Designing a minibinder against PRTRC system protein C

The site on PRTRC system protein C from Azohydromonas poses a problem of mixed chemistry. Phenylalanine, proline, leucine and methionine form an oily patch right beside acidic side chains, so a binder has to cover nonpolar surface while accommodating negative charges that are costly to bury alone. All structures and binding outcomes here come from prediction, and none is measured.

Target: MAIEVKPIQRRFFYNGVQLADFPGLDAKGVRDMHAEEISELASAEVVYGEITDGVQEITFRRAVETKG

Starting minibinder, 93 residues: DDLEELYRRILRDLEEALRELERIARRHRHNRRLRRIIRRVRTVIEYFRRNPRNAAVEMLPVLRLLLRIARRIIRRFGGDDDDDDDDEERELQ

Predicted structure:
Amino acid sequence: MAIEVKPIQRRFFYNGVQLADFPGLDAKGVRDMHAEEISELASAEVVYGEITDGVQEITFRRAVETKG
Amino acid sequence: DDLEELYRRILRDLEEALRELERIARRHRHNRRLRRIIRRVRTVIEYFRRNPRNAAVEMLPVLRLLLRIARRIIRRFGGDDDDDDDDEERELQ
């Protein structure tokens, strides 16, 4: 009888700094918006963290290729 | 209320910017990245239009950032047809 679904909130991070959420967009869309000011984010990896207390931390990680 | 007036002003500016962005998207229809970012700008604007209560103080930085991004795109791509270096492809006399 208690069928309640609470929305999961999101927090976005890059280099340990929290970035604004653009509601209505998926995580890649949020990354793309921030890439207009932080160009290295355009190719950044989106890393989904665990959900804690109804909040999911999502981190943008710069794409680093290492070719030995 | 100064915050409410600021919110309405930013939304009005965003709607004006969006109209220009859509004009830009039509002129640059081969630029898929540009069209995608403009579509995302529209999506966020519609979110705030449909849910005015989401315009809490915490959301003002998001709206300002969105407006800044939109205006940056307009400055970069808008109004100018400088990309008409194709004149040499056209057989004009």

The binder presents two helices. On helix 2, I37, R40, V41, T43, V44, Y47 and F48 span the target's F22–L25 loop and the helix bearing M33. On helix 3, V62, L65 and L66 gather around target F22, while I69 meets target M33 and E36. Binder R36 and R68 form salt bridges with target D32 and E37, respectively. Every substitution is made in the binder, and each trial is compared with the current lead, initially this design.

Q: Do I37→T, R40→L and V62→I compromise binding relative to the current lead?

A: No, predicted binding roughly matches it. T37 gives up target D32 and M33 but hydrogen-bonds to E36, L40 picks up target M33, and I62 extends to target P23. These gains and losses may cancel, and the starting design stays.

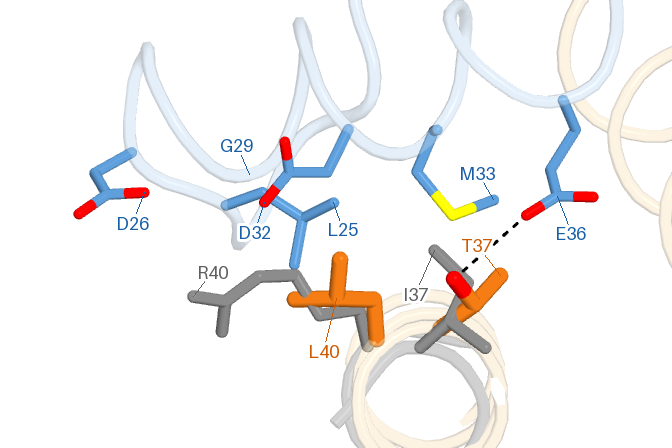
R40→L and I37→T near target L25, M33 and E36, with old side chains gray, new ones orange and target residues blue. The close-ups each come from a single predicted structure, whose polar contacts are dashed; the discussion ignores those that don't recur across predictions.

Q: Do I37→T, I73→V and L92→A disrupt the binder's association with the target?

A: No, modelled association is essentially unaffected. T37 only grazes target E36, V73 on helix 3 settles against that glutamate, and binder V41 loses target M33. Loop position 92 has no lasting contact either way. Nothing is carried forward.

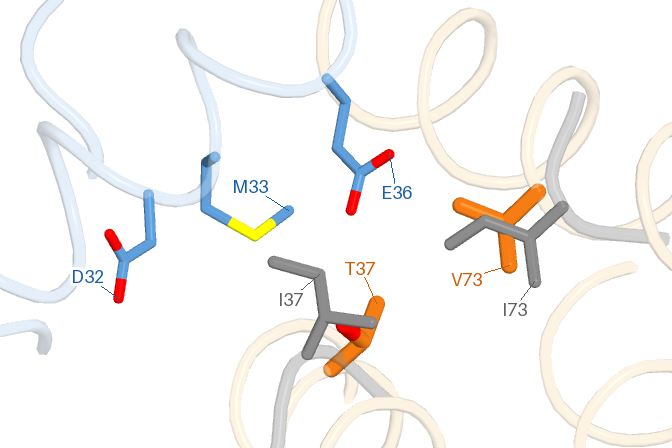
I37→T and I73→V beside target D32, M33 and E36.

Q: Which direction does affinity move with R40→Q, V62→I and L66→R?

A: Sharply downward, by prediction. No reliable bound arrangement emerges, so the new contacts are unknown. In the current lead, L66 rests on target F22, and a charge beside that ring is a plausible liability.

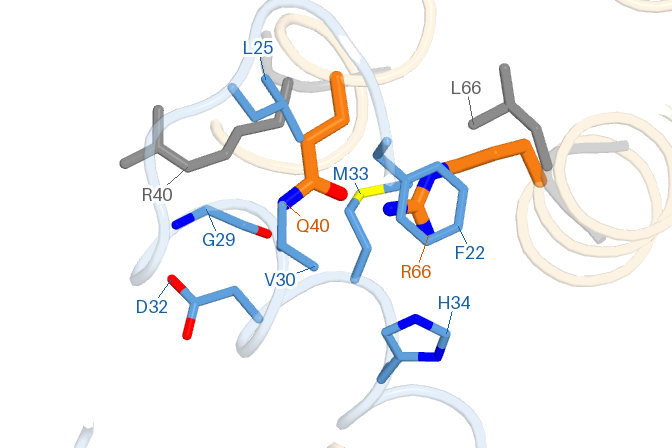
R40→Q and L66→R, overlaid on the current lead's pose, near target F22, L25 and M33.

Q: True or false: I37→V, V41→T and I69→M would cost the binder some binding.

A: True, predicted binding is lost. The shorter V37 keeps only target E36, and the polar T41 scarcely reaches target M33. M69 spans target F22, M33 and E37, and binder R33 gains a salt bridge to target E36, but these apparently fail to offset the thinner packing at 37 and 41.

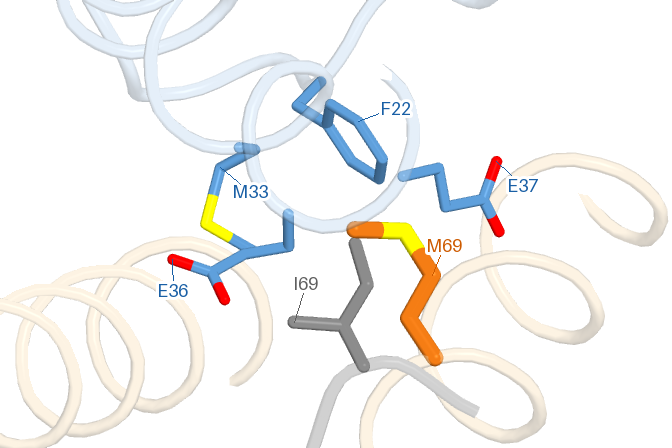
I69→M among target F22, M33, E36 and E37.

Q: Do F48→Y, I69→A and R72→Y compromise binding?

A: Yes, severely in the prediction, which cannot place the binder with confidence. Alanine removes most of the side chain that covers target M33 and E36, and Y48 adds a hydroxyl where phenylalanine meets target P23. Either could matter, as could the new ring at 72.

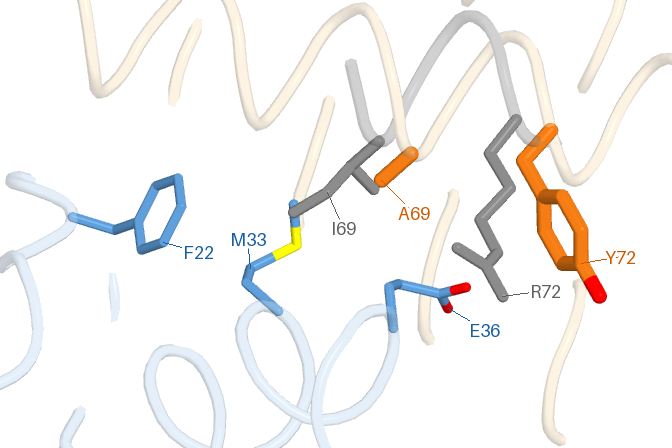
I69→A and R72→Y with target F22, M33 and E36.

Q: Do I37→T, R40→L and I73→V disrupt association?

A: No, predicted association is promoted, and this variant becomes the current lead. L40 keeps target L25 and G29 and adds M33, a nonpolar stretch that plausibly suits leucine better than arginine. Target E36 receives a hydrogen bond from T37, packing from V73 and a salt bridge from binder R33, although binder T43 and V44 each lose some contact with the target's loop. All three substitutions appear in earlier neutral trials, so the benefit seems to depend on the combination.

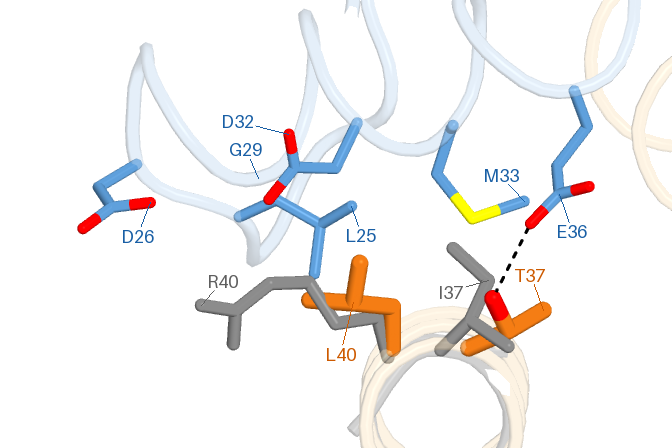
R40→L and I37→T facing target L25, G29, M33 and E36.

Q: Which way does affinity move with F48→T, V62→A, L65→M and I69→V?

A: Computed affinity moves far downward. T48 lets go of target P23, and V69 no longer reaches target F22 or E37. A62 still touches F22 and M65 adds target H34 and E37, but shrinking three nonpolar side chains probably leaves the interface underfilled.

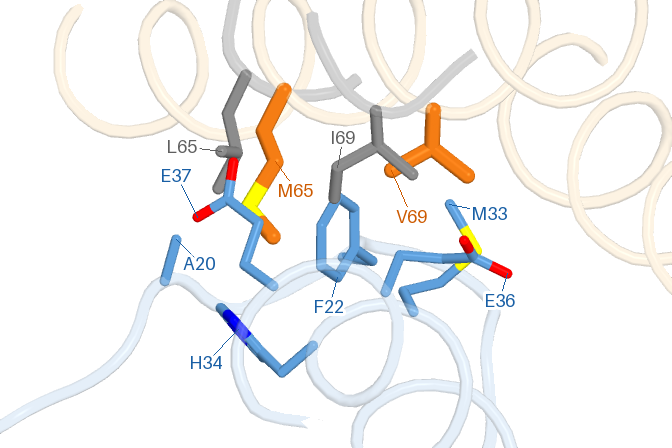
L65→M and I69→V near target F22, M33, H34 and E37.

Q: True or false: Y47→W, M59→H, R72→L and R90→A would cost some binding.

A: False, predicted binding is retained at about the same level. The broader W47 covers target G24 as well as P23, while L72 trades a hydrogen bond to the backbone of target E36 for packing. H59 on helix 3 and A90 in a loop make no persistent contact. The current lead is unchanged.

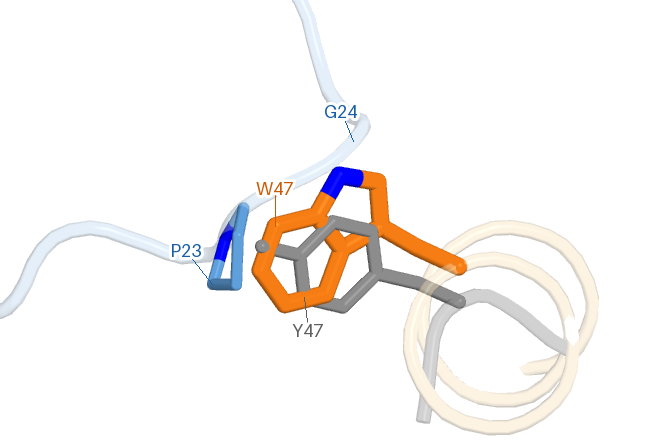
Y47→W beside target P23 and G24.

Q: Do T43→F, F48→Y and V62→N compromise binding relative to the current lead?

A: Yes, predicted binding suffers greatly, with no dependable pose to inspect. The original residues meet target L25, P23 and F22, respectively. Extra bulk along this loop, or a polar amide against F22, may spoil the fit.

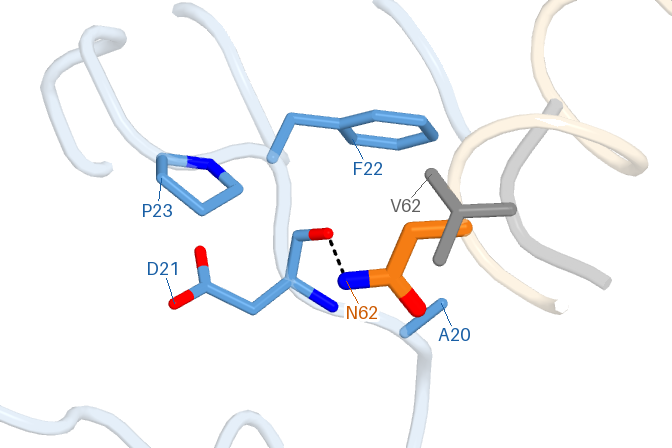
V62→N near target D21, F22 and P23.

Q: Do L66→I, I69→D and R72→T disrupt association?

A: Yes, modelled association is badly disrupted, and the binder's placement is uncertain. Aspartate is a likely culprit, since it puts a negative charge where isoleucine lies between the target's oily F22 and M33 and acidic E36 and E37. The trial does not isolate it, however.

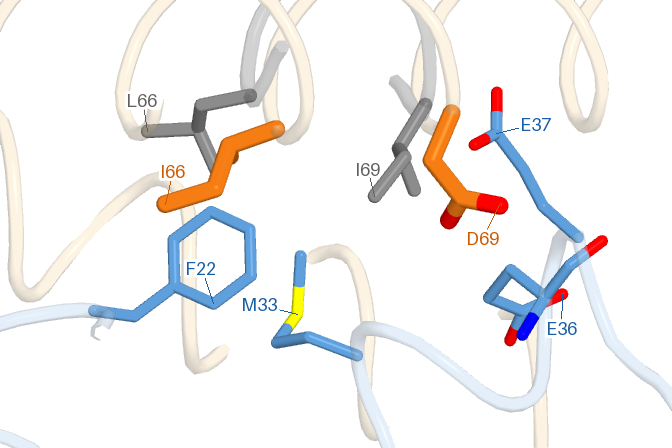
I69→D and L66→I, overlaid on the current lead's pose, with target F22, M33, E36 and E37.

Q: Where does affinity go with T37→R, L40→W and R68→E?

A: Steeply downward in the prediction. E68 replaces a salt bridge to target E37 with a like charge that should repel it. R37 pairs with target E36, but binder R33 loses that pairing, and W40 misses target M33 despite its size.

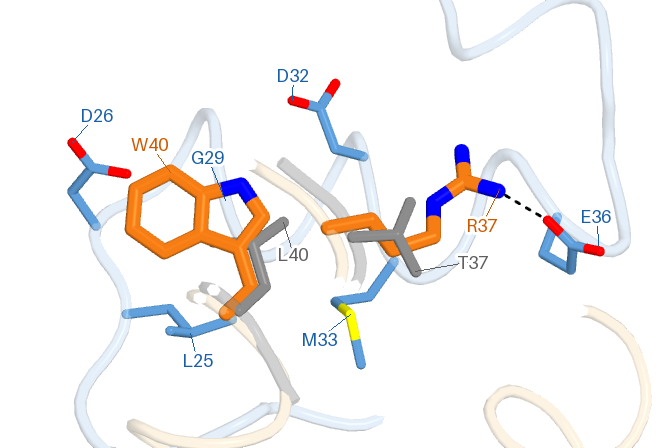
L40→W and T37→R near target L25, M33 and E36.

Q: True or false: L40→K, F48→L and L66→T would cost some binding.

A: True, computed binding falls. K40 forms a salt bridge with target D32 as binder R36 loses its own, which amounts to a swap. L48 leaves target P23 and T66 only brushes F22 and M33, suggesting a looser hold on the oily patch despite some gains by their neighbours.

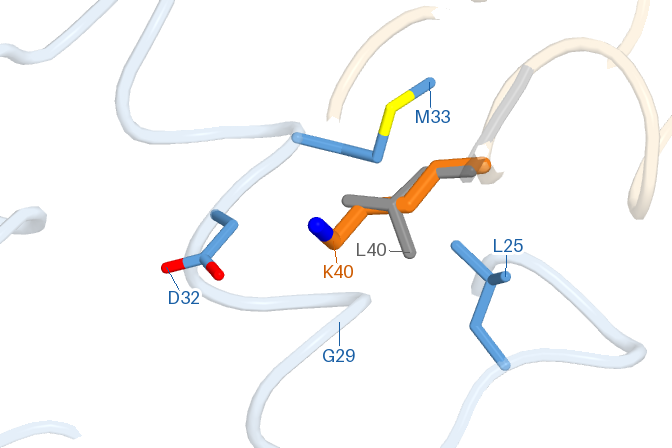
L40→K with target L25, G29, D32 and M33.

Q: Do R33→K, R36→K and L40→F compromise binding?

A: Yes, heavily, according to the prediction. Both lysines preserve their salt bridges and F40 touches the same target residues as leucine, so their own contacts explain little. Nearby, binder T37 loses its hydrogen bond and V41 and V44 lose packing, perhaps because helix 2 sits differently.

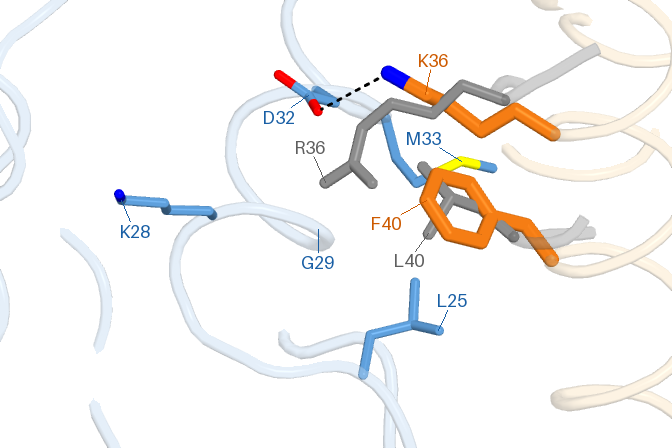
L40→F and R36→K near target L25, G29, D32 and M33.

Q: Do D1→S, T37→H, Y47→W and R90→A disrupt association?

A: No, modelled association is promoted, and all four pass into the current lead. H37 exchanges threonine's contacts with target E36 for packing against M33, and W47 spreads over target P23 and G24. Binder T43 regains G24, and L66 adds M33. Loop positions 1 and 90 make no steady contact. Fuller coverage of the patch may explain the gain, but no substitution earns sole credit, and W47 and A90 also occur in a neutral trial.

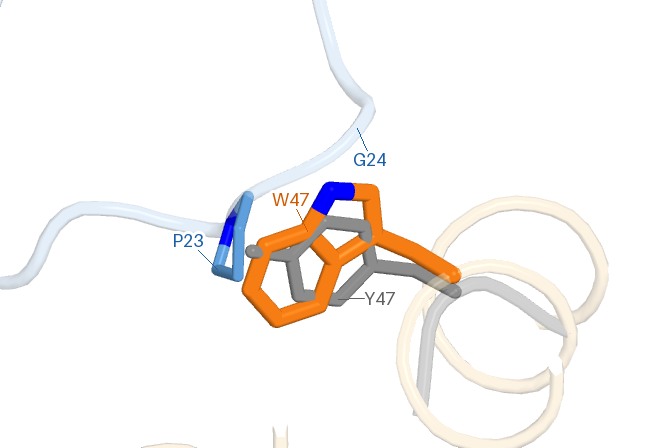
Y47→W against target P23 and G24.

Q: Which direction does affinity move with R33→V, V44→A, I69→Y and R76→N?

A: Predicted affinity drops a long way. Y69 loses target F22 and E37, and A44 hardly reaches target L25. On helix 3, N76 hydrogen-bonds to target E36 but lacks arginine's salt bridge. Both shape and charge pairing appear to suffer.

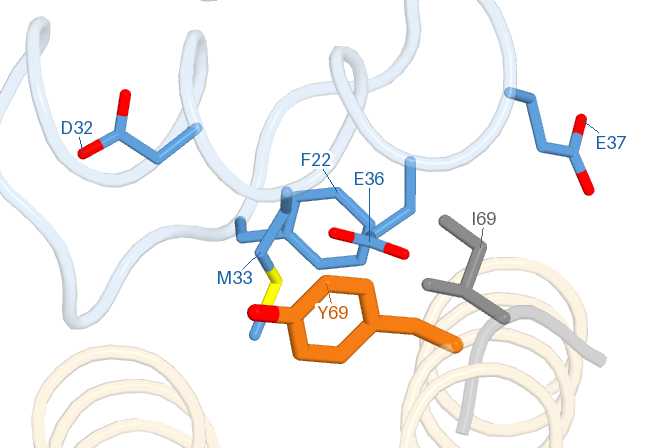
I69→Y among target F22, M33, E36 and E37.

Q: True or false: R33→L, H37→T and R68→L would cost some binding.

A: True, much of the predicted binding is lost, and no trustworthy pose remains. Leucine cannot reproduce R68's salt bridge to target E37. Because T37 serves in an earlier lead, suspicion falls more on removing the arginines, though R33 only skims the target in the current lead.

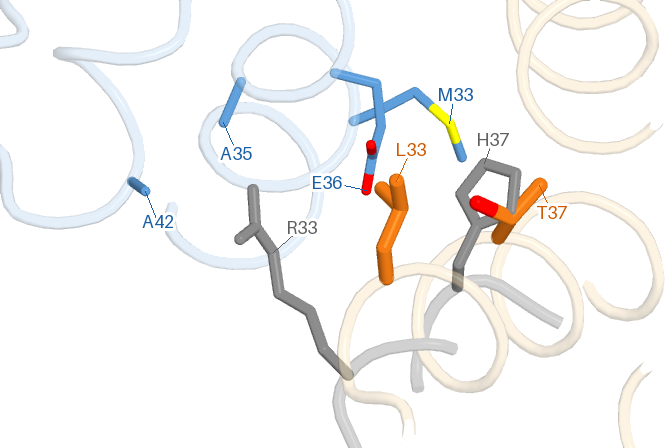
R33→L and H37→T, overlaid on the current lead's pose, near target M33, A35, E36 and A42.

Q: Do R33→N, L40→K, I69→V and R76→Y compromise binding?

A: Yes, computed binding is far weaker. K40 again takes over target D32 from binder R36, V69 again falls short of target F22 and E37, and Y76 abandons target E36. Binder V41 and L66 also lose target M33, so the damage is probably shared.

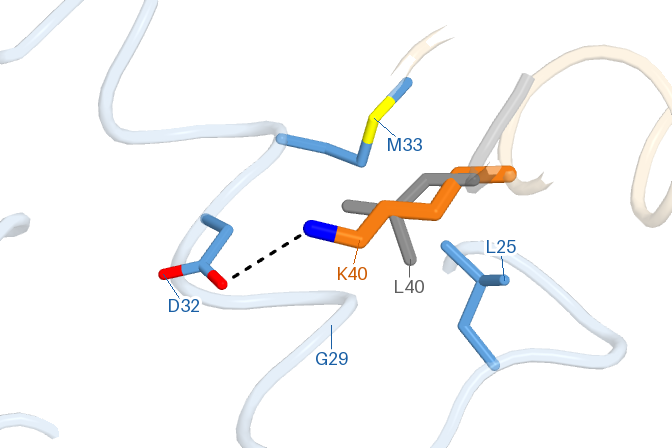
L40→K beside target L25, G29, D32 and M33.

Q: Do R36→A, L66→I and R76→L disrupt association?

A: Yes, predicted association is strongly disrupted. The arginines' salt bridges to target D32 and E36 disappear, and I66 keeps target F22 but loses M33. The result suggests that the acidic side of the site needs positive partners.

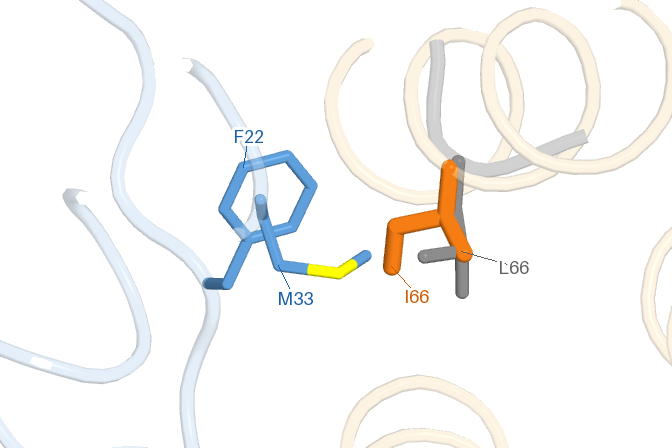
L66→I with target F22 and M33.

Q: Which way does affinity move with L40→A, V41→I, T43→I and R72→L?

A: Downward, as modelled. I41 and I43 keep the existing contacts, while A40 trades target G29 for M33. L72 still touches target E37 but cannot form the salt bridge that R72 makes in the current lead, and binder R36 loses target D32. Weaker charge pairing may contribute.

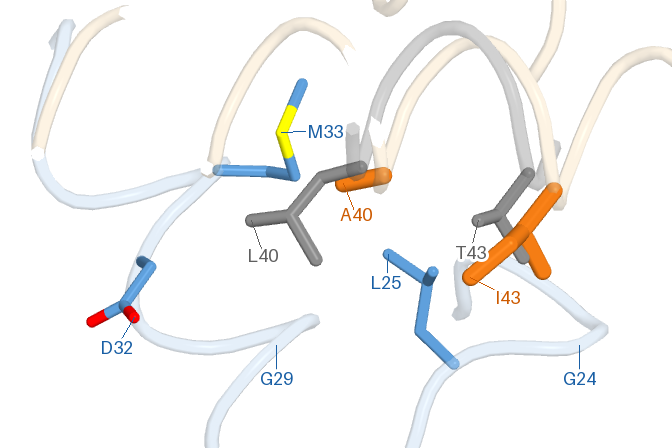
L40→A and T43→I near target G24, L25, G29 and M33.

The best design overall carries D1→S, I37→H, R40→L, Y47→W, I73→V and R90→A. It is predicted to bind far better than the start, with a confidently modelled interface.

Final design: SDLEELYRRILRDLEEALRELERIARRHRHNRRLRRHIRLVRTVIEWFRRNPRNAAVEMLPVLRLLLRIARRVIRRFGGDDDDDDDDEEAELQ

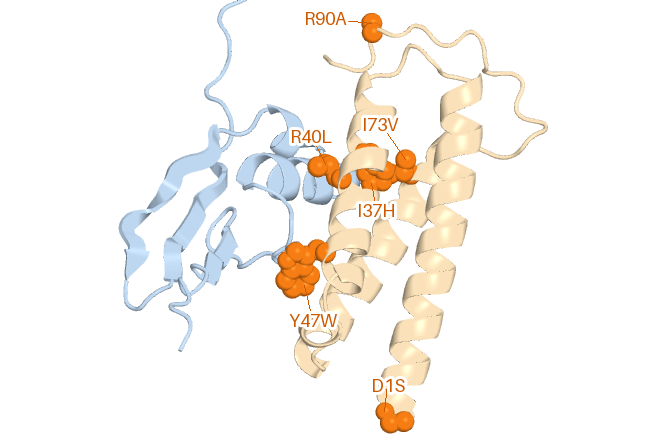
The whole final complex, with the target pale blue, the binder pale orange and side chains that differ from the start as orange spheres.

The predictions favor a closely fitted nonpolar centre with positive charges around it, although grouped substitutions make each position's role an inference. On helix 3, they favor isoleucine at 69, reaching target F22, M33, E36 and E37, with aliphatic V62, L65 and L66 around F22 and V73 against E36. On helix 2, they favor leucine at 40 and valine at 44 over target L25, H37 and V41 against target M33, and aromatic W47 and F48 on target P23. Arginines at binder positions 36, 68, 72 and 76 pair with target D32, E36 and E37, though an earlier lead tolerates leucine at 72.

The predictions disfavor variants that replace binder F48, L66 or I69, put an aromatic ring, lysine or alanine at 40, or bring charge into the oily centre. They also disfavor removing the arginines at 36, 68 and 76, or facing the target's acidic side with another acid.